# Mutating a minibinder against an HxlR-type helix-turn-helix protein

The target is a bacterial HTH hxlR-type domain-containing protein.

Target sequence: MKQSTPLPGRPVRGSHTGRPIMALLDLLGRRWVLRVLWELRDGSAPTFRQLQQRCGGVSSSVLTERLRELGEADLVEHTGEGYVLTGQGTALLGRLAPLDAWAADWHPKATRD

Starting binder sequence: SAPERDLRNLALLISAFGFDRGDSPVARGFRSLKERALRSIERGELSEEIYDAAYDEFKDLLIAMLKAAYGPEIFQ

Predicted complex (target, then binder):
Amino acid sequence: MKQSTPLPGRPVRGSHTGRPIMALLDLLGRRWVLRVLWELRDGSAPTFRQLQQRCGGVSSSVLTERLRELGEADLVEHTGEGYVLTGQGTALLGRLAPLDAWAADWHPKATRD
Amino acid sequence: SAPERDLRNLALLISAFGFDRGDSPVARGFRSLKERALRSIERGELSEEIYDAAYDEFKDLLIAMLKAAYGPEIFQ
């Protein structure tokens, strides 16, 4: 892992900023990162294959890399049963999609055509 | 096709996270992006360049959303 990229939620040198937001935005902008976080929101601890299926059949190599990156960022972890959001991952998801806004828009099939 | 799947995933994310909800300038930007992505699929305008441009715009809107929610100082 390259040390030049600050991890989300960790302090960095740079007393003028509160957070390494640019590292976070770089991570969130990677393809499939937001989708993986979204598909782990219910705490069901899917296996790799189950998560791959939830993500619409993303390739195994892409999913492996995204999980590695998310693990290094302390947003996702493997529990022995499957993949879950960490406390930081859950907090991040809540900041991106506040619960009351999410709940107000929640419908079966709301995200499918 | 892979470009179609990727554009559909982008549109799905905007809806799933509710980024296009409401009438703020950021929400309108996300809604416009989603509509254009779906129109590109409908028209068969499917290339990596089209997807890359859409995703760059998505990242810019995320930045704008975070600035609106937490103030611009978070980027200093």

All structures and outcomes here are computed predictions, and none has been tested by experiment.

## 1. F17L

With F17L, in the binder's first helix, predicted affinity falls far below that of the starting design. The phenylalanine rests against a hydrophobic patch formed by target L34, W38, L93, L96 and A97, whereas the mutant cannot be placed reliably. Leucine is also hydrophobic, but probably too small to cover this surface.

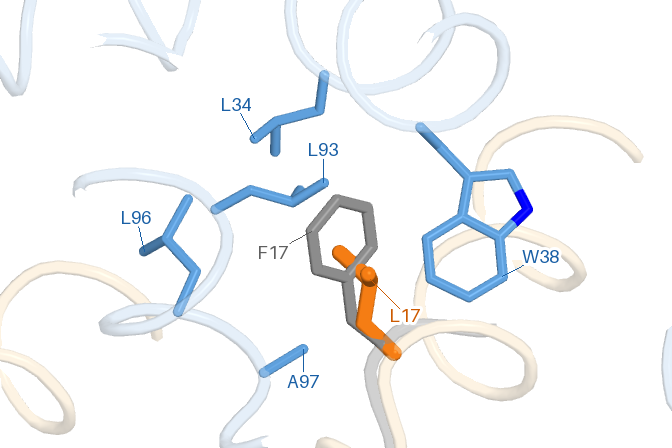
F17L laid onto the earlier pose, with the old side chain gray, the new one orange, and target L34, W38, L93, L96 and A97 blue. These views use one predicted model apiece and draw its polar contacts as dashes; the description keeps to bonds found in a majority of the models.

## 2. L12D

The helix 1 mutant L12D is superior by the score and becomes the best design so far. Leucine lay against target R35; aspartate only grazes it, and the binder shifts position. A negative charge may suit the arginine's surroundings, but no salt bridge appears here, so the contacts leave the gain largely unexplained.

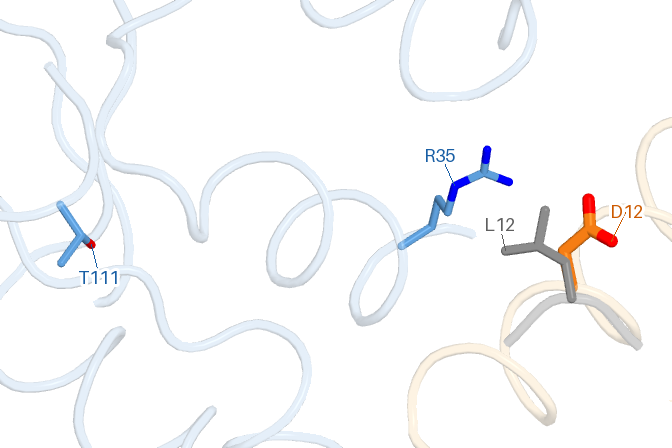
L12D with target R35 and T111.

## 3. N9Y

Adding N9Y to helix 1 weakens the modelled interaction. Asparagine contacts target W32 and R35 and hydrogen-bonds to R35. Tyrosine touches both but bonds to the W32 backbone instead, apparently a poor exchange.

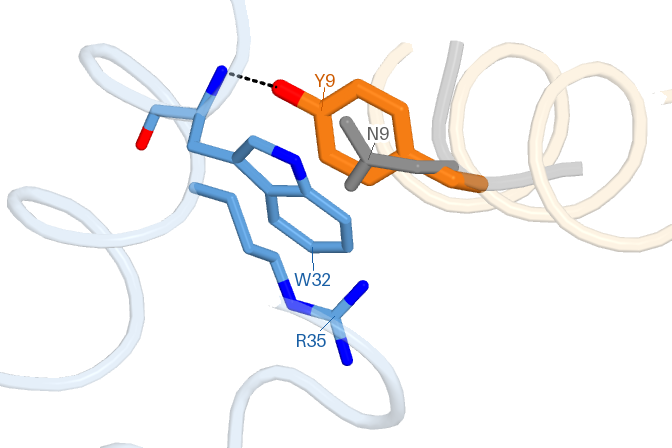
N9Y with target W32 and R35.

## 4. D52Q

D52Q, in helix 3, leaves predicted affinity about the same and is not kept. A salt bridge to target R31 gives way to a marginal contact. Binder D6 and E48 also pair with that arginine, which may cushion the loss.

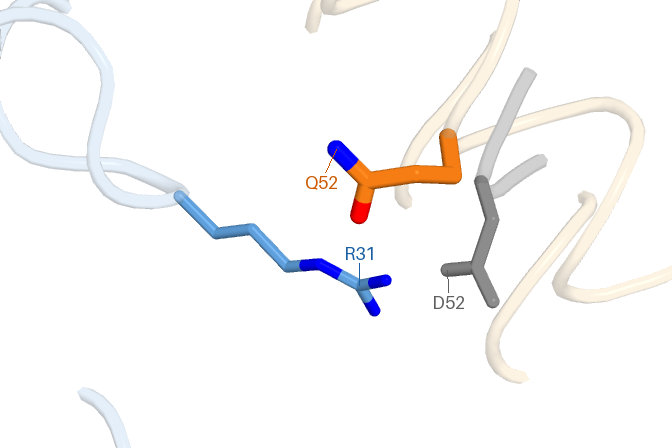
D52Q beside target R31.

## 5. K59R

By the score, the helix 3 mutant K59R is level with the best design so far, which stays. Lysine sits near the like-charged target R13, while arginine just brushes target L25. The charge is conserved, perhaps explaining the indifference.

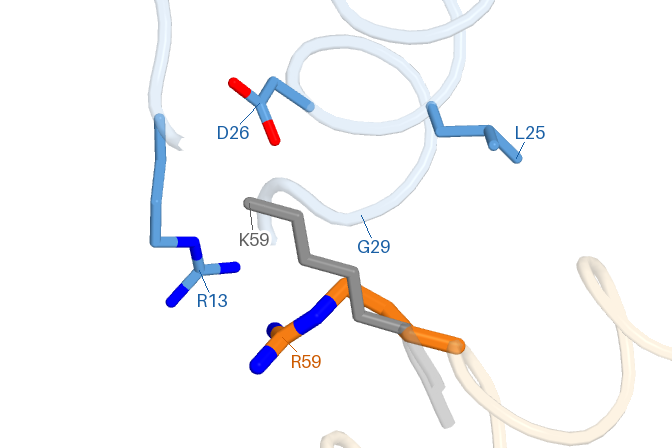
K59R with target R13, L25, D26 and G29.

## 6. F19I

F19I, in the loop after helix 1, makes the design far less likely to bind, by the model. No dependable pose emerges, although phenylalanine hardly touched target L96. That contact cannot explain so large a loss; the ring might instead support the binder's own loop.

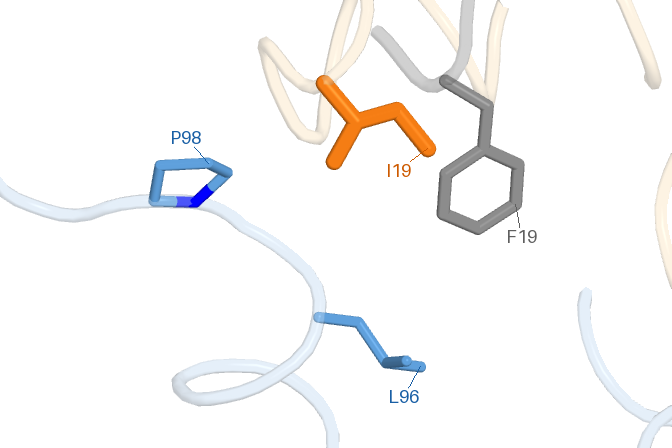
F19I with target L96 and P98.

## 7. D6F/I74W

The double mutant D6F/I74W is inferior by the score. In helix 1, binder D6 made a salt bridge to target R31 and a hydrogen bond to target W32, while I74, in the binder's tail, lay against target I21. The mutant's placement is uncertain. Phenylalanine can form neither polar bond, but either mutation could be responsible.

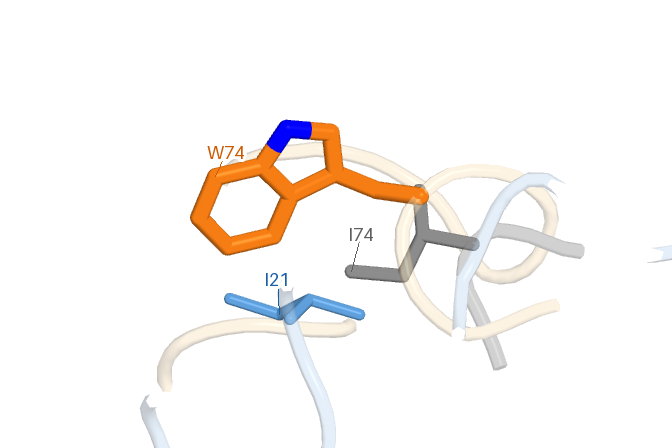
I74W beside target I21.

## 8. Y51V

With Y51V in helix 3, predicted affinity increases greatly, and the mutation joins L12D in the best design so far. Both tyrosine and valine contact target R31. Elsewhere, binder D6 now packs against R31, and binder K59 against target L25. The smaller side chain plausibly lets the helices settle more snugly.

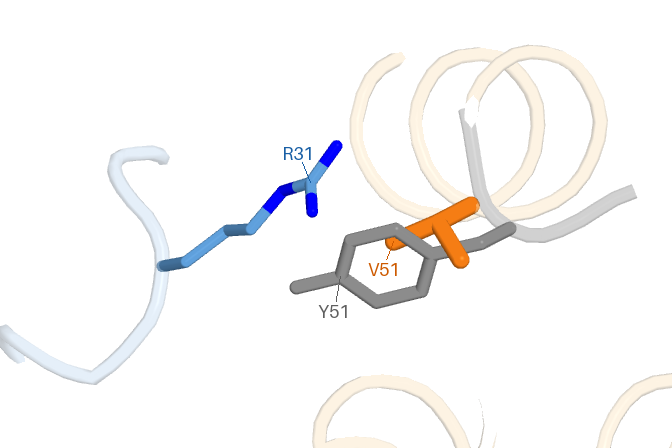
Y51V beside target R31.

## 9. D6E/D52W

The modelled interaction gets weaker with D6E/D52W. Binder E6 keeps the hydrogen bond to target W32 and still touches target R31, which binder W52 scarcely reaches, but both positions lose their salt bridges to R31. Since losing the D52 bridge was tolerated earlier, suspicion falls on position 6 or the combined loss, though tryptophan's bulk may also count.

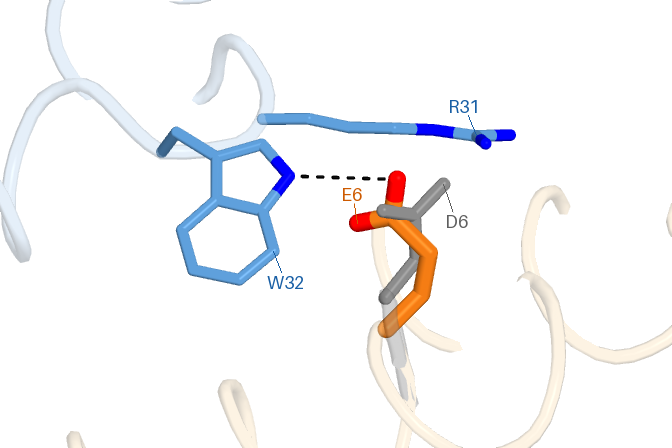
D6E with target R31 and W32.

## 10. N9F

N9F sharply decreases predicted affinity. The asparagine was hydrogen-bonded to target R35 and lay against target W32; with phenylalanine, no convincing complex forms. Both aromatic replacements lose ground, suggesting that this site favors a compact polar side chain.

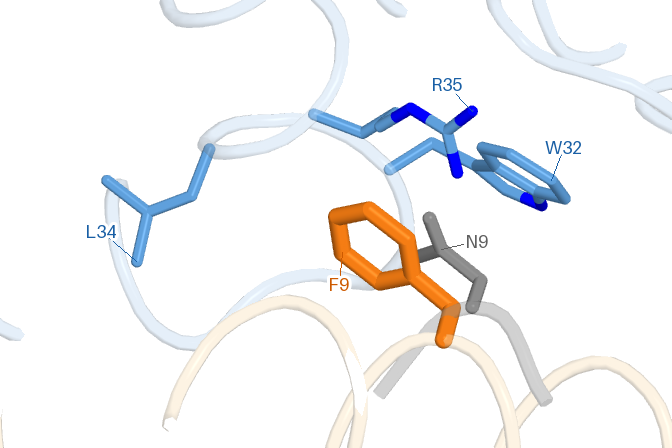
N9F with target W32, L34 and R35.

## 11. F17N/F58Y

F17N/F58Y is far inferior by the score. Binder F17 covered target L34, W38, L93 and L96, and binder F58 met L34 from helix 3, but the mutant has no trustworthy pose. Given F17L, a small polar residue at 17 is the likely cause, although F58Y is not tested alone.

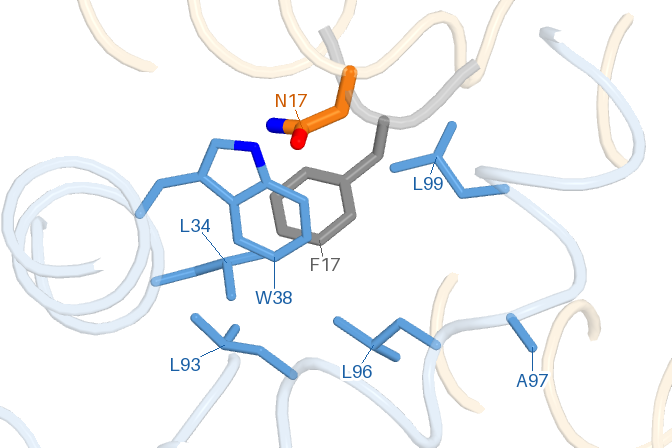
F17N with target L34, W38, L93, L96, A97 and L99.

## 12. R21N

The loop mutant R21N is about as likely to bind, by the model, and is set aside. Arginine leans on target A101, while asparagine makes only glancing contact with target D100. Neither contact seems to contribute much.

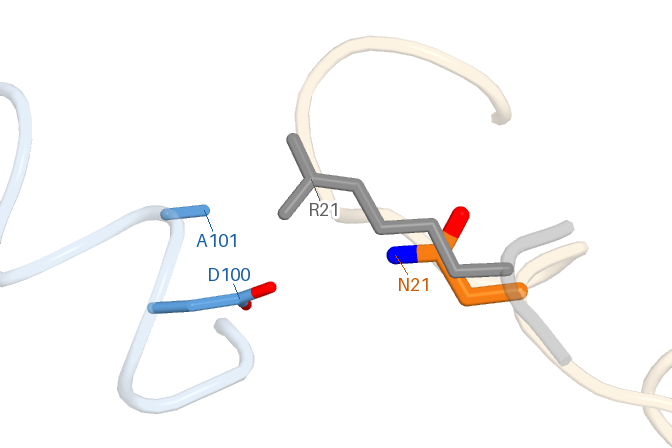
R21N with target D100 and A101.

## 13. D12W

Predicted affinity holds steady with D12W, so aspartate stays. Tryptophan replaces a faint contact with target R35 by packing against both R35 and target W38. That added surface may compensate for the lost charge, letting quite different side chains serve here.

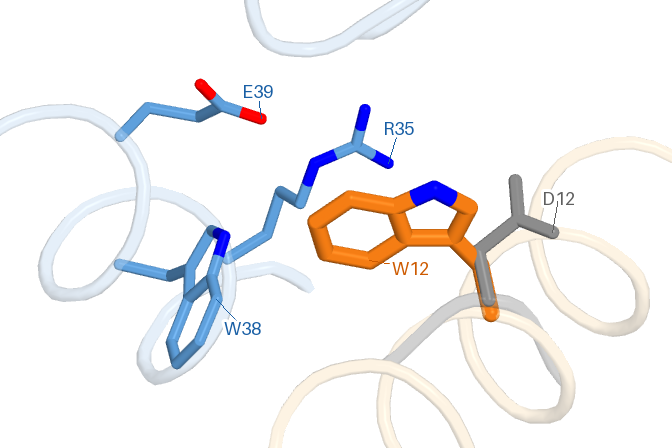
D12W with target R35, W38 and E39.

## 14. I63L

I63L, in helix 3, leaves the modelled interaction essentially unchanged and is not retained. Both side chains rest on target L25, which seems to accept either hydrophobic shape.

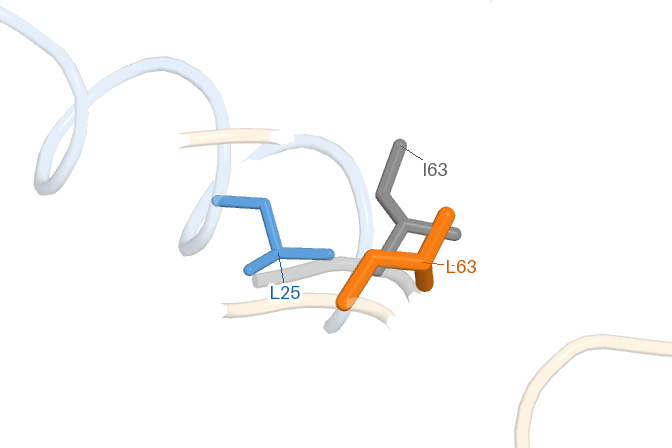
I63L beside target L25.

## 15. F75V

The tail mutant F75V roughly ties by the score and is not carried forward. Phenylalanine covers target I21, M22 and L25, with a backbone hydrogen bond to target R19; valine keeps only M22. Binder K59 and I63 also lose L25, while binder L62 gains target L28. Contacts can evidently be extensive without being essential.

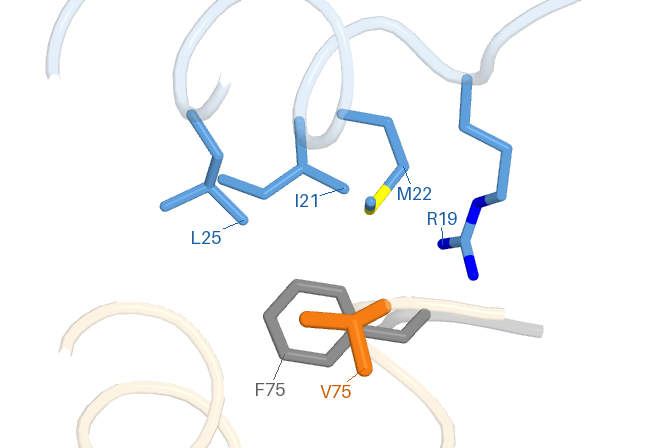
F75V with target R19, I21, M22 and L25.

## 16. F17W/K59R

F17W/K59R makes little difference to predicted affinity, and the best design so far stands. Tryptophan covers the same target patch as phenylalanine, adding A97 and a hydrogen bond to the L34 backbone. Arginine keeps lysine's salt bridge to target D26 but leaves target L25 and R13. As K59R alone was neutral earlier, position 17 appears to accept another large aromatic.

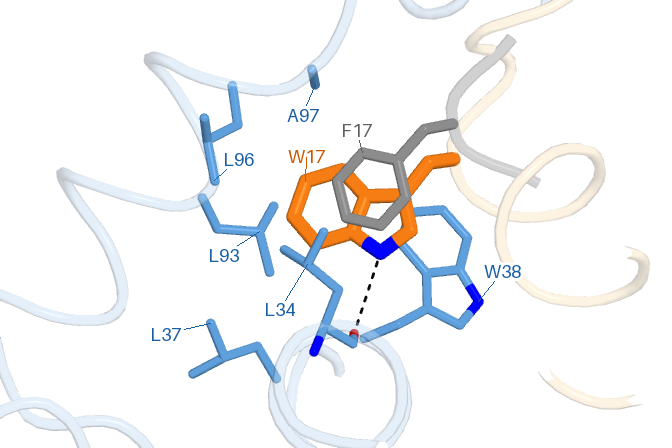
F17W with target L34, L37, W38, L93, L96 and A97.

## 17. L66A

With L66A in helix 3, the modelled interaction is about as strong, and the mutation is not adopted. Alanine nearly loses leucine's contact with target L25. New packing of binder F17, F58 and L62 against target A97, G29 and L28, respectively, may compensate.

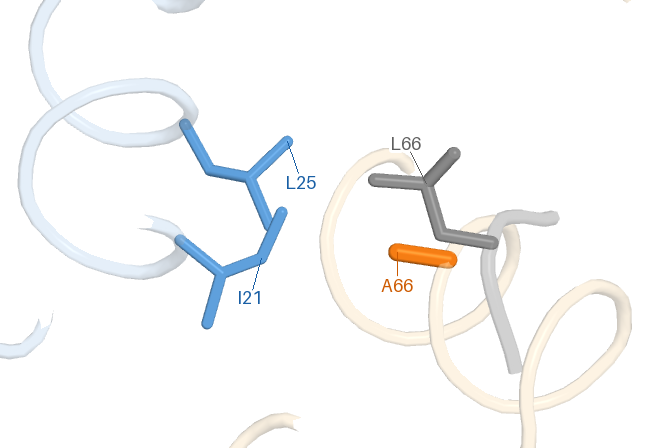
L66A with target I21 and L25.

## 18. L13T/L66V

L13T/L66V is more likely to bind, by the model, and both mutations are kept. In helix 1, threonine retains leucine's contact with target L34 but releases target R35, which now forms a salt bridge with binder D12. Valine keeps target L25 and adds target I21. Threonine may make room for the charge pair, but neither mutation can be credited alone.

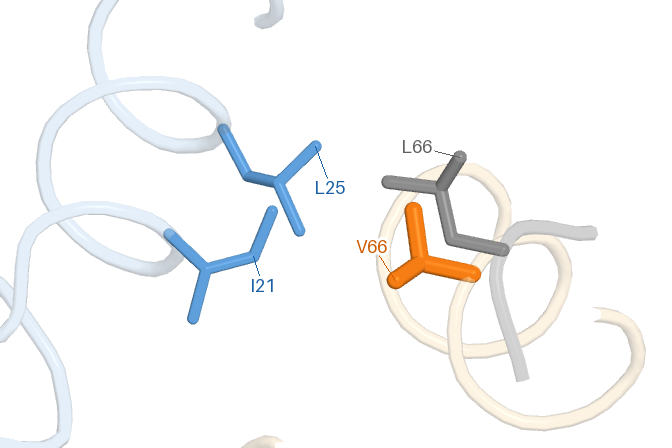
L66V with target I21 and L25.

## What the predictions favor

The best design overall carries L12D/L13T/Y51V/L66V, and its predicted affinity is far above that of the start.

Final binder sequence: SAPERDLRNLADTISAFGFDRGDSPVARGFRSLKERALRSIERGELSEEIVDAAYDEFKDLLIAMVKAAYGPEIFQ

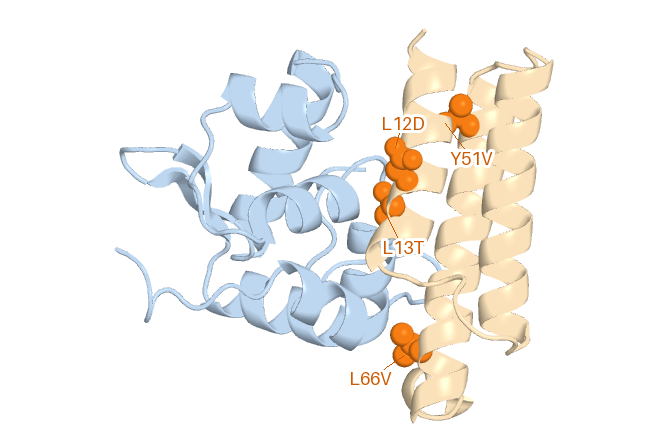
The final complex, with the target pale blue, the binder pale orange, and side chains that differ from the start as orange spheres.

The predictions favor a large aromatic at binder position 17, covering target L34, W38, L93 and L96, with phenylalanine retained at 19. Around target R31, W32 and R35, they favor compact polar partners: asparagine at binder position 9, probably aspartate at 6, and aspartate at 12, where tryptophan also serves. At binder position 51, facing R31, valine is strongly preferred to tyrosine, and binder T13 and V66 help as a pair.

Binder positions 21, 52, 59, 63 and 75 each tolerate the single mutation tried. The changes to avoid are a smaller side chain at 17, isoleucine at 19, an aromatic at 9 and, less certainly, any that break the salt bridge between binder D6 and target R31.